# A nanobody against a bacterial antibiotic biosynthesis monooxygenase

On this bacterial antibiotic biosynthesis monooxygenase, the nanobody covers a helical surface, the strands beside it and a short loop. The site mixes aromatic and aliphatic side chains with polar and charged ones.

Target sequence: MNIEYGFQATMTAKEGKADELVELLLSGPTVGPSAHEGCLVFLVSRSATQPDVVHLVEGWVSEEVHHAVFDDPESQGYIARFAELVADSTYADFVPLGGKAILAQATSVSATGR

Starting nanobody: QWQLVESGGGLVQAGGSLRLSCTASGFTVSKVIMGWYRQTAGNEREWVAFIYSNGKILYADSVKGRFTISRDNAKNTVYLQMNSLKPEDTAVYYCAAGTYSSIYGFAYWGQGTPVTVSS

In silico complex, binder last:
């Protein structure tokens, strides 16, 4: 398994901003930092019970690659945009141990769901 | 664990200056994104300034040219120099830190330091 670093964020959107927050997050694999080839998992979920709560799960080839992508100047615009939408957030790191992920249909059998 | 302590708030006349300080413990301020937010009563927090681990800086439009964020790595401290203060700058100011330079929001927060700008 080549996923060596896991990351999770739980975000509470500002009042009335949850849909915009989800839209911005879902743009990540196309035009954002998670379009990077080292991002192997990028799953956006809405809380089933708390309408303003959004969950993000990421899987990366390494912690070093994750940190380098998010420190890159190309990521700066996302910080300001998220700052307008997110009222509160928490984070967790994970050590991935294995499991199953569904591959994206837009590419060959390559690893990442890009 | 990770802690942030703000200081330097107070009462100041319009046109005056204050310098806010945020001292961190449990992590190195130069290795994360550090930020300042502010909150007025009845409103959500709004961002003011960010400093990236690589030293790049962003300001909210409402404070550009008046506020300066800076970092002293020897003291593990981030500052907000606030000049040309206006009554609308009245808020509780919070320091924030992102664990892994996260762009999705900040995980760690100080307790806040109140700033009042009188007309």
């Amino acid at each position: 398994m080549n996923i060596e670093y896991g990351f999770q964020a739980t975000m509470t959107a500002k009042e009335g901003k949850a849909d915009e927050l989800v839209e911005l997050l879902l743009s990540g694999p196309t035009v954002g930092p998670s379009a990077h080839e080292g991002c192997l998992v990028f799953l956006v979920s809405r809380s089933a019970t708390q309408p303003d709560v959004v969950h993000l799960v990421e899987g990366w080839v390494s912690e070093e690659v994750h940190h380098a992508v998010f420190d890159d100047p190309e990521s700066q615009g996302y910080i300001a945009r998220f700052a307008e939408l997110v009222a509160d957030s928490t984070y967790a790191d994970f050590v991935p141990l294995g499991g199953k992920a569904i591959l994206a249909q837009a590419t060959s059998v390559s690893a990442t769901g890009r | 664990q990770w802690q942030l302590v703000e200081s330097g708030g107070g009462l100041v006349q319009a046109g005056g200056s204050l310098r806010l300080s945020c001292t961190a413990s449990g992590f190195t301020v130069s290795k994360v994104i550090m930020g300042w937010y502010r909150q007025t009563a009845g409103n959500e927090r709004e961002w003011v300034a960010f400093i990236y681990s690589n030293g790049k800086i962003l300001y909210a439009d409402s404070v550009k040219g008046r506020f300066t964020i800076s970092r002293d790595n020897a003291k593990n401290t981030v500052y907000l120099q606030m000049n040309s203060l206006k009554p609308e700058d009245t808020a509780v100011y919070y320091c924030a830190a992102g664990t892994y330079s996260s762009i999705y929001g900040f995980a760690y927060w100080g307790q806040g330091t109140p700033v009042t700008v009188s007309s």

Every structure here is predicted, and every binding outcome is computed from those structures rather than measured. Numbering runs sequentially along each chain and follows no antibody scheme. Each mutant is compared with its parent, the best design up to that point.

## CDR contacts along the helices

The first mutant is I33L+Y52A+I103L. Binder Ile33 grazes target Ile79, while binder Tyr52 lies against target Gln76 and Ile79 and hydrogen-bonds to the Gln76 backbone. In CDR3, Ile103 meets target Phe70, Tyr78, Ile79 and Phe82. With these edits, the modelled complex seems more loosely bound. It has no reliable pose, and the loss cannot be assigned to one edit.

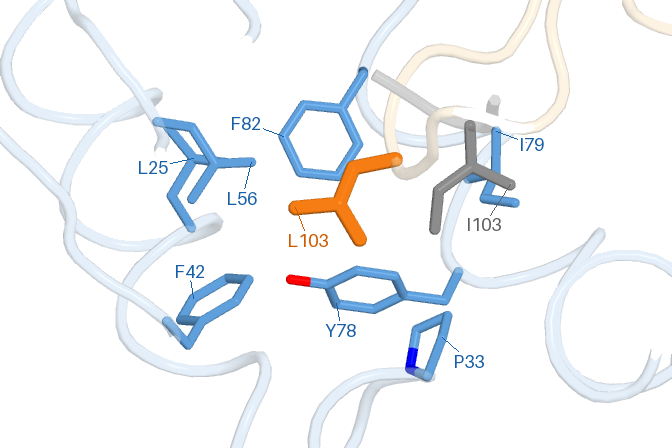
I103L near target Tyr78, Ile79 and Phe82, with the old side chain gray, the new one orange and target residues blue. Dashes in these pictures mark polar contacts in a single prediction; the text goes by what most predictions agree on, which may be fewer bonds.

I103V alone removes one carbon from the side chain facing that hydrophobic cluster. This mutant is predicted to be a worse binder than the parent. Its placement is uncertain, but valine may fit the cluster less fully than isoleucine.

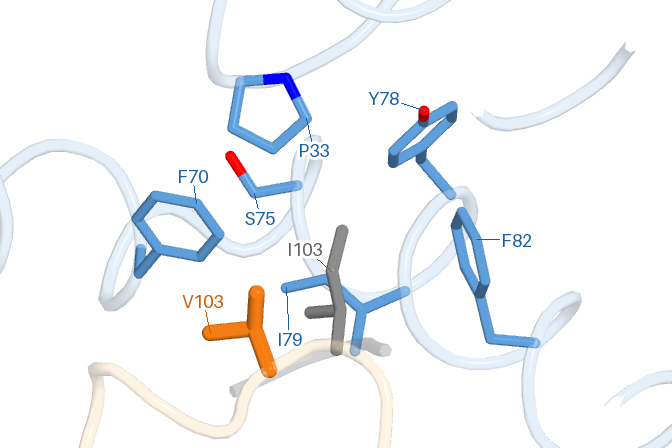
I103V beside target Phe70, Tyr78, Ile79 and Phe82.

I33P+Y52R+I103M changes the same three neighbours of target Ile79, introducing a constrained backbone, a positive charge and a flexible chain. Predicted binding worsens. No dependable contacts emerge to show which change matters.

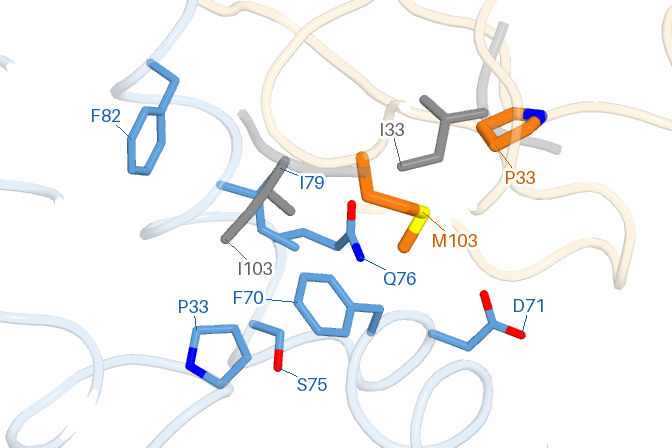
I103M and I33P with target Phe70, Gln76, Ile79 and Phe82.

L58Y puts an aromatic ring in CDR2, where Leu58 only brushes target Gln76. With this edit, the computed complex appears looser. The model cannot place the binder securely, so a poor fit for the bulky ring is only a possibility.

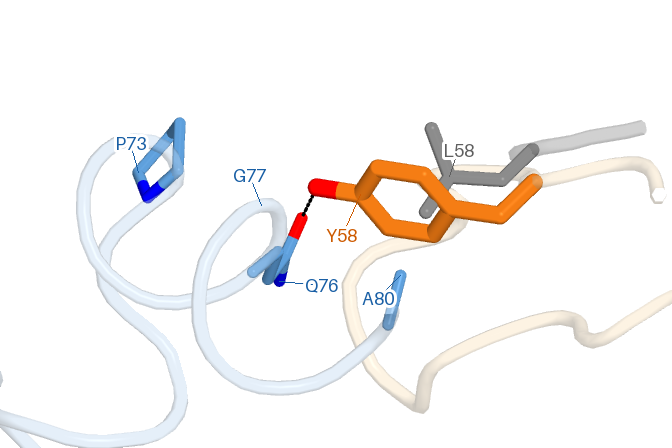
L58Y near target Gln76, Gly77 and Ala80.

## CDR3 between strand and helix

G105A adds a methyl group to binder Gly105, whose backbone hydrogen-bonds to target Tyr91. The mutant is expected to bind less well than the parent. Its geometry is unresolved, though the loop may need glycine's small size or its unusual range of backbone angles.

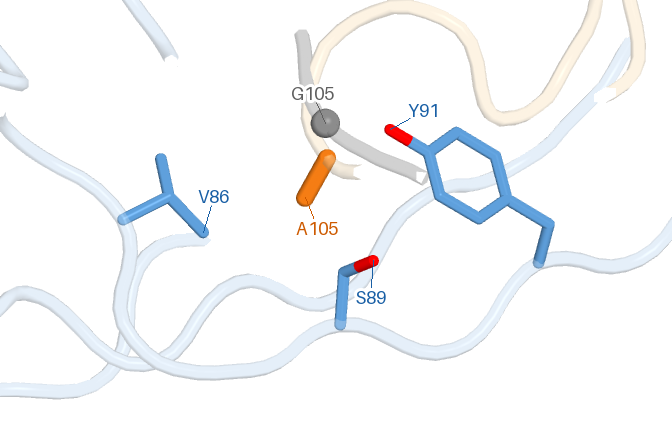
G105A beside target Val86, Ser89 and Tyr91.

I103G removes the binder side chain that rests on target Phe70, Tyr78, Ile79 and Phe82. Computed binding weakens, and no trustworthy pose results. Together with the valine mutant, this suggests that isoleucine's nonpolar bulk is useful here.

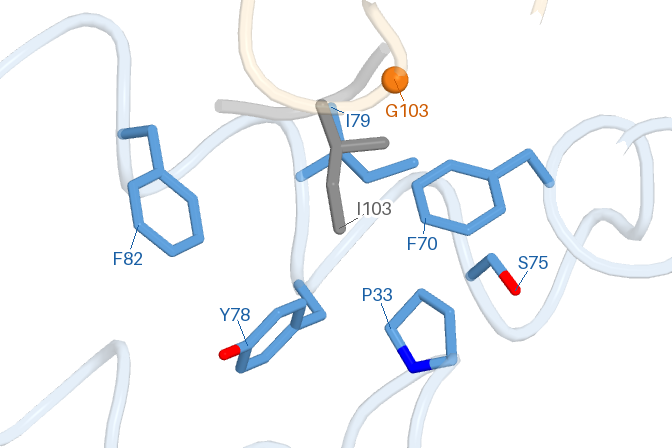
I103G among target Phe70, Tyr78, Ile79 and Phe82.

A107P, again made from the starting design, replaces a CDR3 alanine that lies against target Tyr91. With proline, the predicted complex seems more tightly bound, and this mutant becomes the parent. Pro107 keeps the contact, while binder Tyr104 gains packing against target Tyr91 and binder Phe106 against target Ile79. Proline restricts the backbone, which may steady its neighbours on the target.

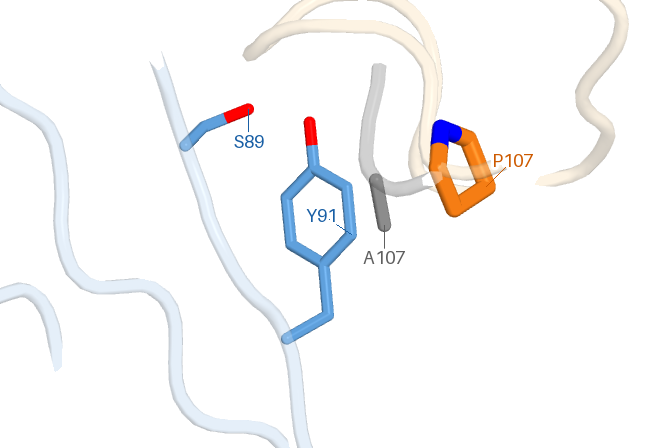
A107P next to target Ser89 and Tyr91.

I103E+Y104L+P107M alters three CDR3 residues. In the parent, Ile103 touches target Phe70, Ile79 and Phe82, and binder Pro107 touches target Tyr91. Binder Tyr104 sits in a pocket that includes target Phe7, Met11, Leu25, Leu56 and Phe82, and hydrogen-bonds to target Glu58. The mutant is predicted to be a far worse binder than the parent. Its contacts cannot be read with confidence. A charge facing nonpolar residues and the loss of the tyrosine are both plausible causes.

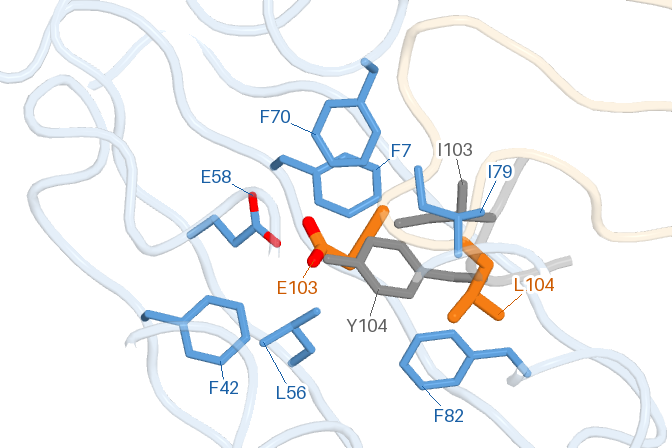
Y104L and I103E with target Phe7, Glu58, Phe70, Ile79 and Phe82.

## CDR2 and its CDR3 neighbours

Y52F removes the hydroxyl from binder Tyr52, which in this parent rests on target Gln76 without a hydrogen bond. Predicted binding improves greatly, and the edit is carried forward. Phe52 packs against both Gln76 and Ile79 of the target. Elsewhere, binder Asn54 gains a hydrogen bond to the target Asp71 backbone, binder Lys56 meets target Pro73, and binder Tyr104 adds packing against target Glu58. A hydroxyl is costly to bury without a partner, so removing it may let the ring settle against the helix.

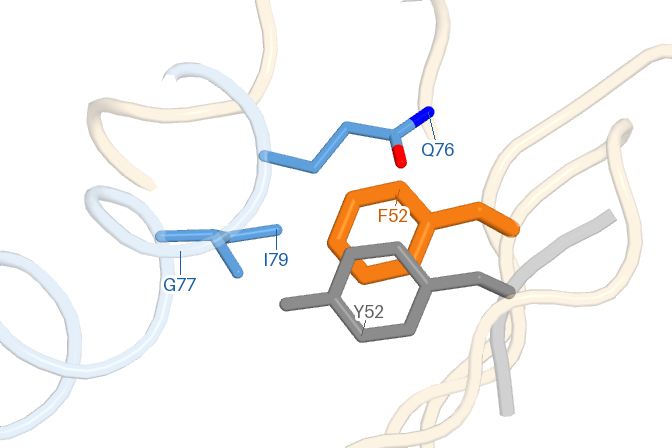
Y52F beside target Gln76, Gly77 and Ile79.

F52Y+S53D+F106V restores that hydroxyl to the ring on target Gln76 and Ile79. It also replaces binder Ser53, in faint contact with target Asp71, and shrinks binder Phe106, which leans on target Ile79. The modelled complex seems far more loosely bound and has no settled arrangement. The reversal at position 52 probably contributes, and the two aspartates may repel, but the effects are not separated.

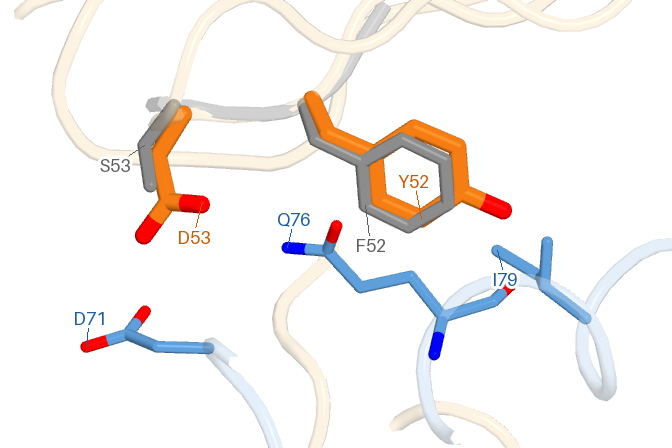
F52Y and S53D, laid onto the earlier design's pose, near target Asp71, Gln76 and Ile79.

F52Y+K56H+Y104W combines the same reversal with edits to binder Lys56, which touches target Pro73, and binder Tyr104, the partner of target Glu58. This mutant is computed to bind much worse than the parent. No pose is convincing. Besides the likely cost at position 52, tryptophan may be too large for the pocket, and it lacks tyrosine's hydroxyl.

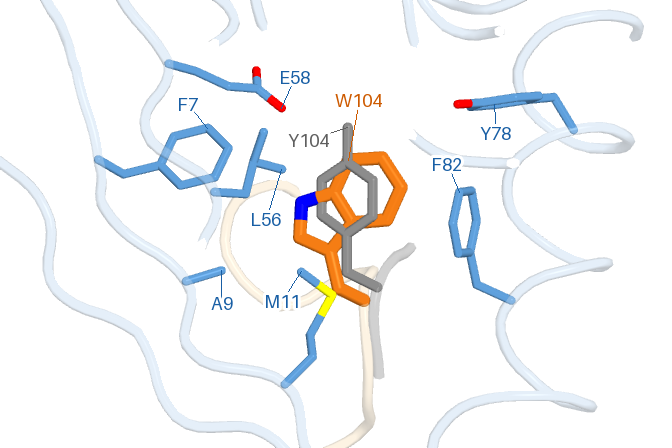
Y104W among target Phe7, Met11, Leu56, Glu58 and Phe82.

K56G+S102Q+P107A removes the lysine on target Pro73, lengthens a serine that skims target Ile79 and Tyr91, and returns the proline on target Tyr91 to alanine. Modelled binding improves, and all three edits pass into the new parent.

Binder Gln102 now packs against target Tyr91, while binder Gly56 and Ala107 only graze target Gln76 and Tyr91, respectively. Binder Leu58 gains packing on target Gln76, and binder Ser101 trades a backbone hydrogen bond to target Tyr91 for a hydrogen bond to target Asp93. Packing is lost between binder Ile33 and target Ile79, and between binder Tyr100 and target Asp71. Glutamine's reach may help, but the gain belongs to the combination, which does without the proline.

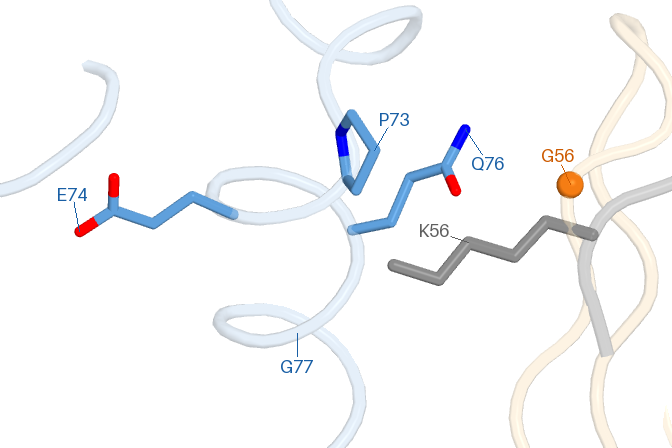
K56G near target Pro73, Glu74, Gln76 and Gly77.

## The pocket and the helical rim

Y104M replaces the binder tyrosine that packs among target Met11, Leu25, Leu56, Glu58 and Phe82. Its hydroxyl bonds to that glutamate, and its backbone to target Ser89 and Tyr91. With methionine, the predicted complex seems far more loosely bound. Met104 still touches target Met11, Leu25 and Phe82 and keeps the backbone bond to Tyr91, but loses the target's Leu56, Glu58 and Ser89. Nonpolar bulk alone appears insufficient for this pocket.

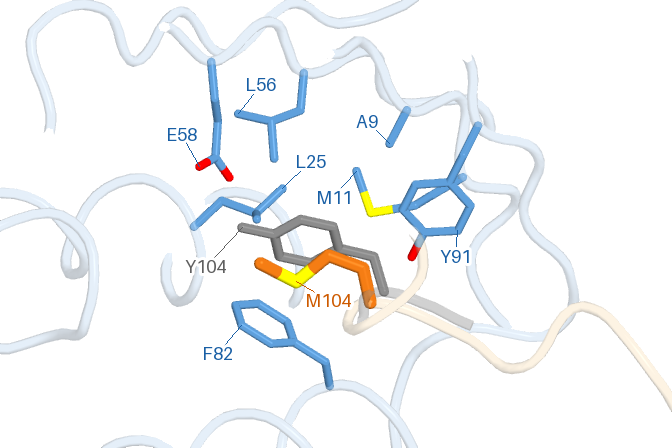
Y104M among target Met11, Leu25, Leu56, Glu58 and Phe82.

L58D puts a negative charge where binder Leu58 rests on target Gln76. The mutant is predicted to be a poorer binder than the parent. Asp58 makes only glancing contact with target Gln76, Gly77 and Ala80, perhaps because a short, charged side chain prefers water to this surface.

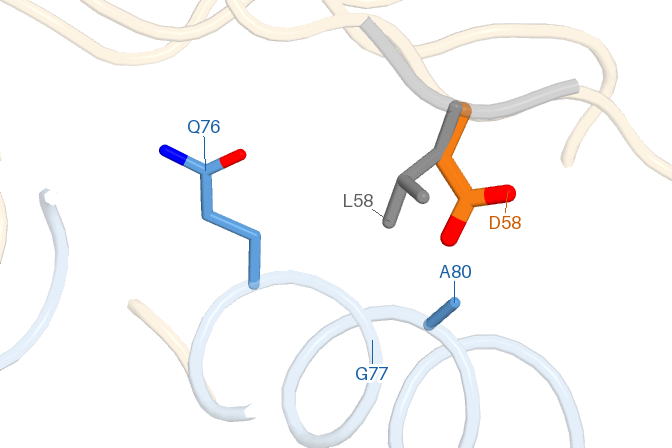
L58D beside target Gln76, Gly77 and Ala80.

Y104L, now on its own, exchanges the pocket tyrosine bonded to target Glu58 for a branched aliphatic residue. Computed binding worsens. Leu104 reaches only target Met11 and Phe82, although binder Gly105 gains a backbone hydrogen bond to target Ser89. As with methionine, the likely cost is a less filled pocket and no binder partner for the glutamate.

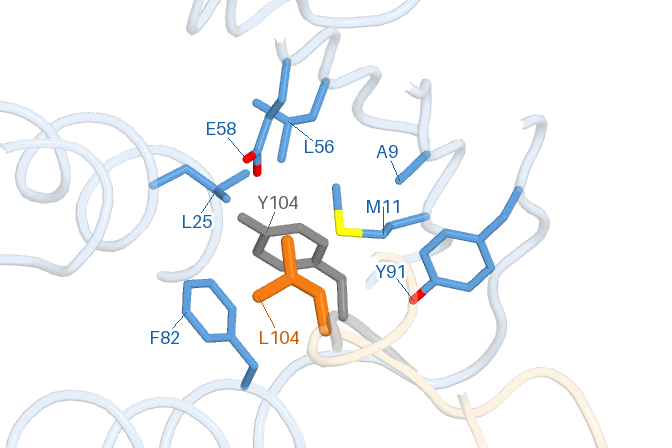
Y104L with target Met11, Leu56, Glu58 and Phe82.

L58Q replaces the binder leucine on target Gln76 with a longer, neutral polar side chain. The modelled complex seems about as tightly bound, and the parent is retained. Gln58 packs against target Gln76, Gly77 and Ala80, but binder Phe50 loses its packing on target Ile79, and binder Tyr104 its packing on target Glu58. The gains and losses may cancel.

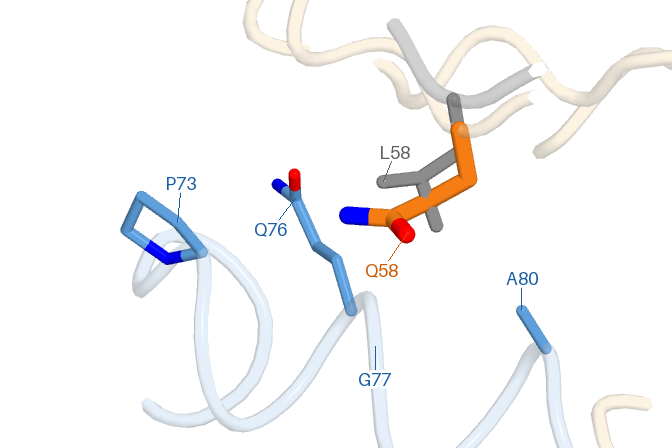
L58Q near target Pro73, Gln76, Gly77 and Ala80.

## The interface as a whole

The best design in the series differs from the start by Y52F+K56G+S102Q and is predicted to bind far better, with a confidently modelled interface.

Final nanobody: QWQLVESGGGLVQAGGSLRLSCTASGFTVSKVIMGWYRQTAGNEREWVAFIFSNGGILYADSVKGRFTISRDNAKNTVYLQMNSLKPEDTAVYYCAAGTYSQIYGFAYWGQGTPVTVSS

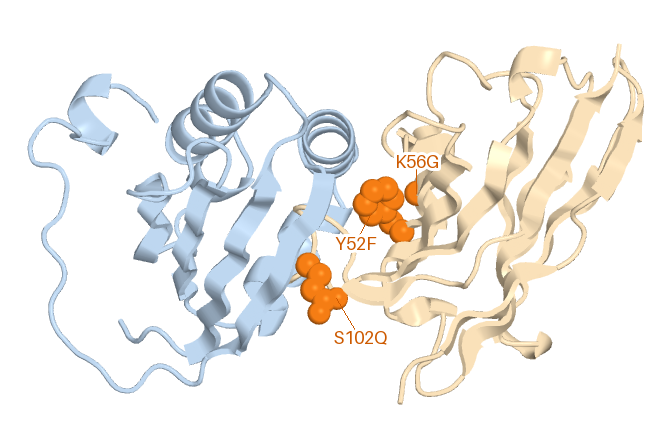
The final complex, with the target pale blue, the binder pale orange and side chains that differ from the start as orange spheres.

In CDR3, the predictions favor Tyr104, whose ring fills a nonpolar pocket while its hydroxyl reaches target Glu58. They also favor binder Ile103 against target Phe70 and Ile79, and binder Gly105 bonded through its backbone to target Tyr91. In CDR2, phenylalanine is preferred to tyrosine at position 52, and position 58 accepts leucine or glutamine. Binder Gly56 and Gln102 are supported only as a set with Ala107, whereas Pro107 helps in the starting background.

Unedited residues complete the modelled interface, though their alternatives are untested. Binder Trp47 and Phe50 cover target Ala80 and Ala83, and binder Glu44 and Arg45 hold the target loop at Lys14 and Glu15.

The predictions argue against shrinking binder Ile103, replacing Tyr104 with methionine or leucine, enlarging Gly105 even to alanine, or putting tyrosine or aspartate at position 58.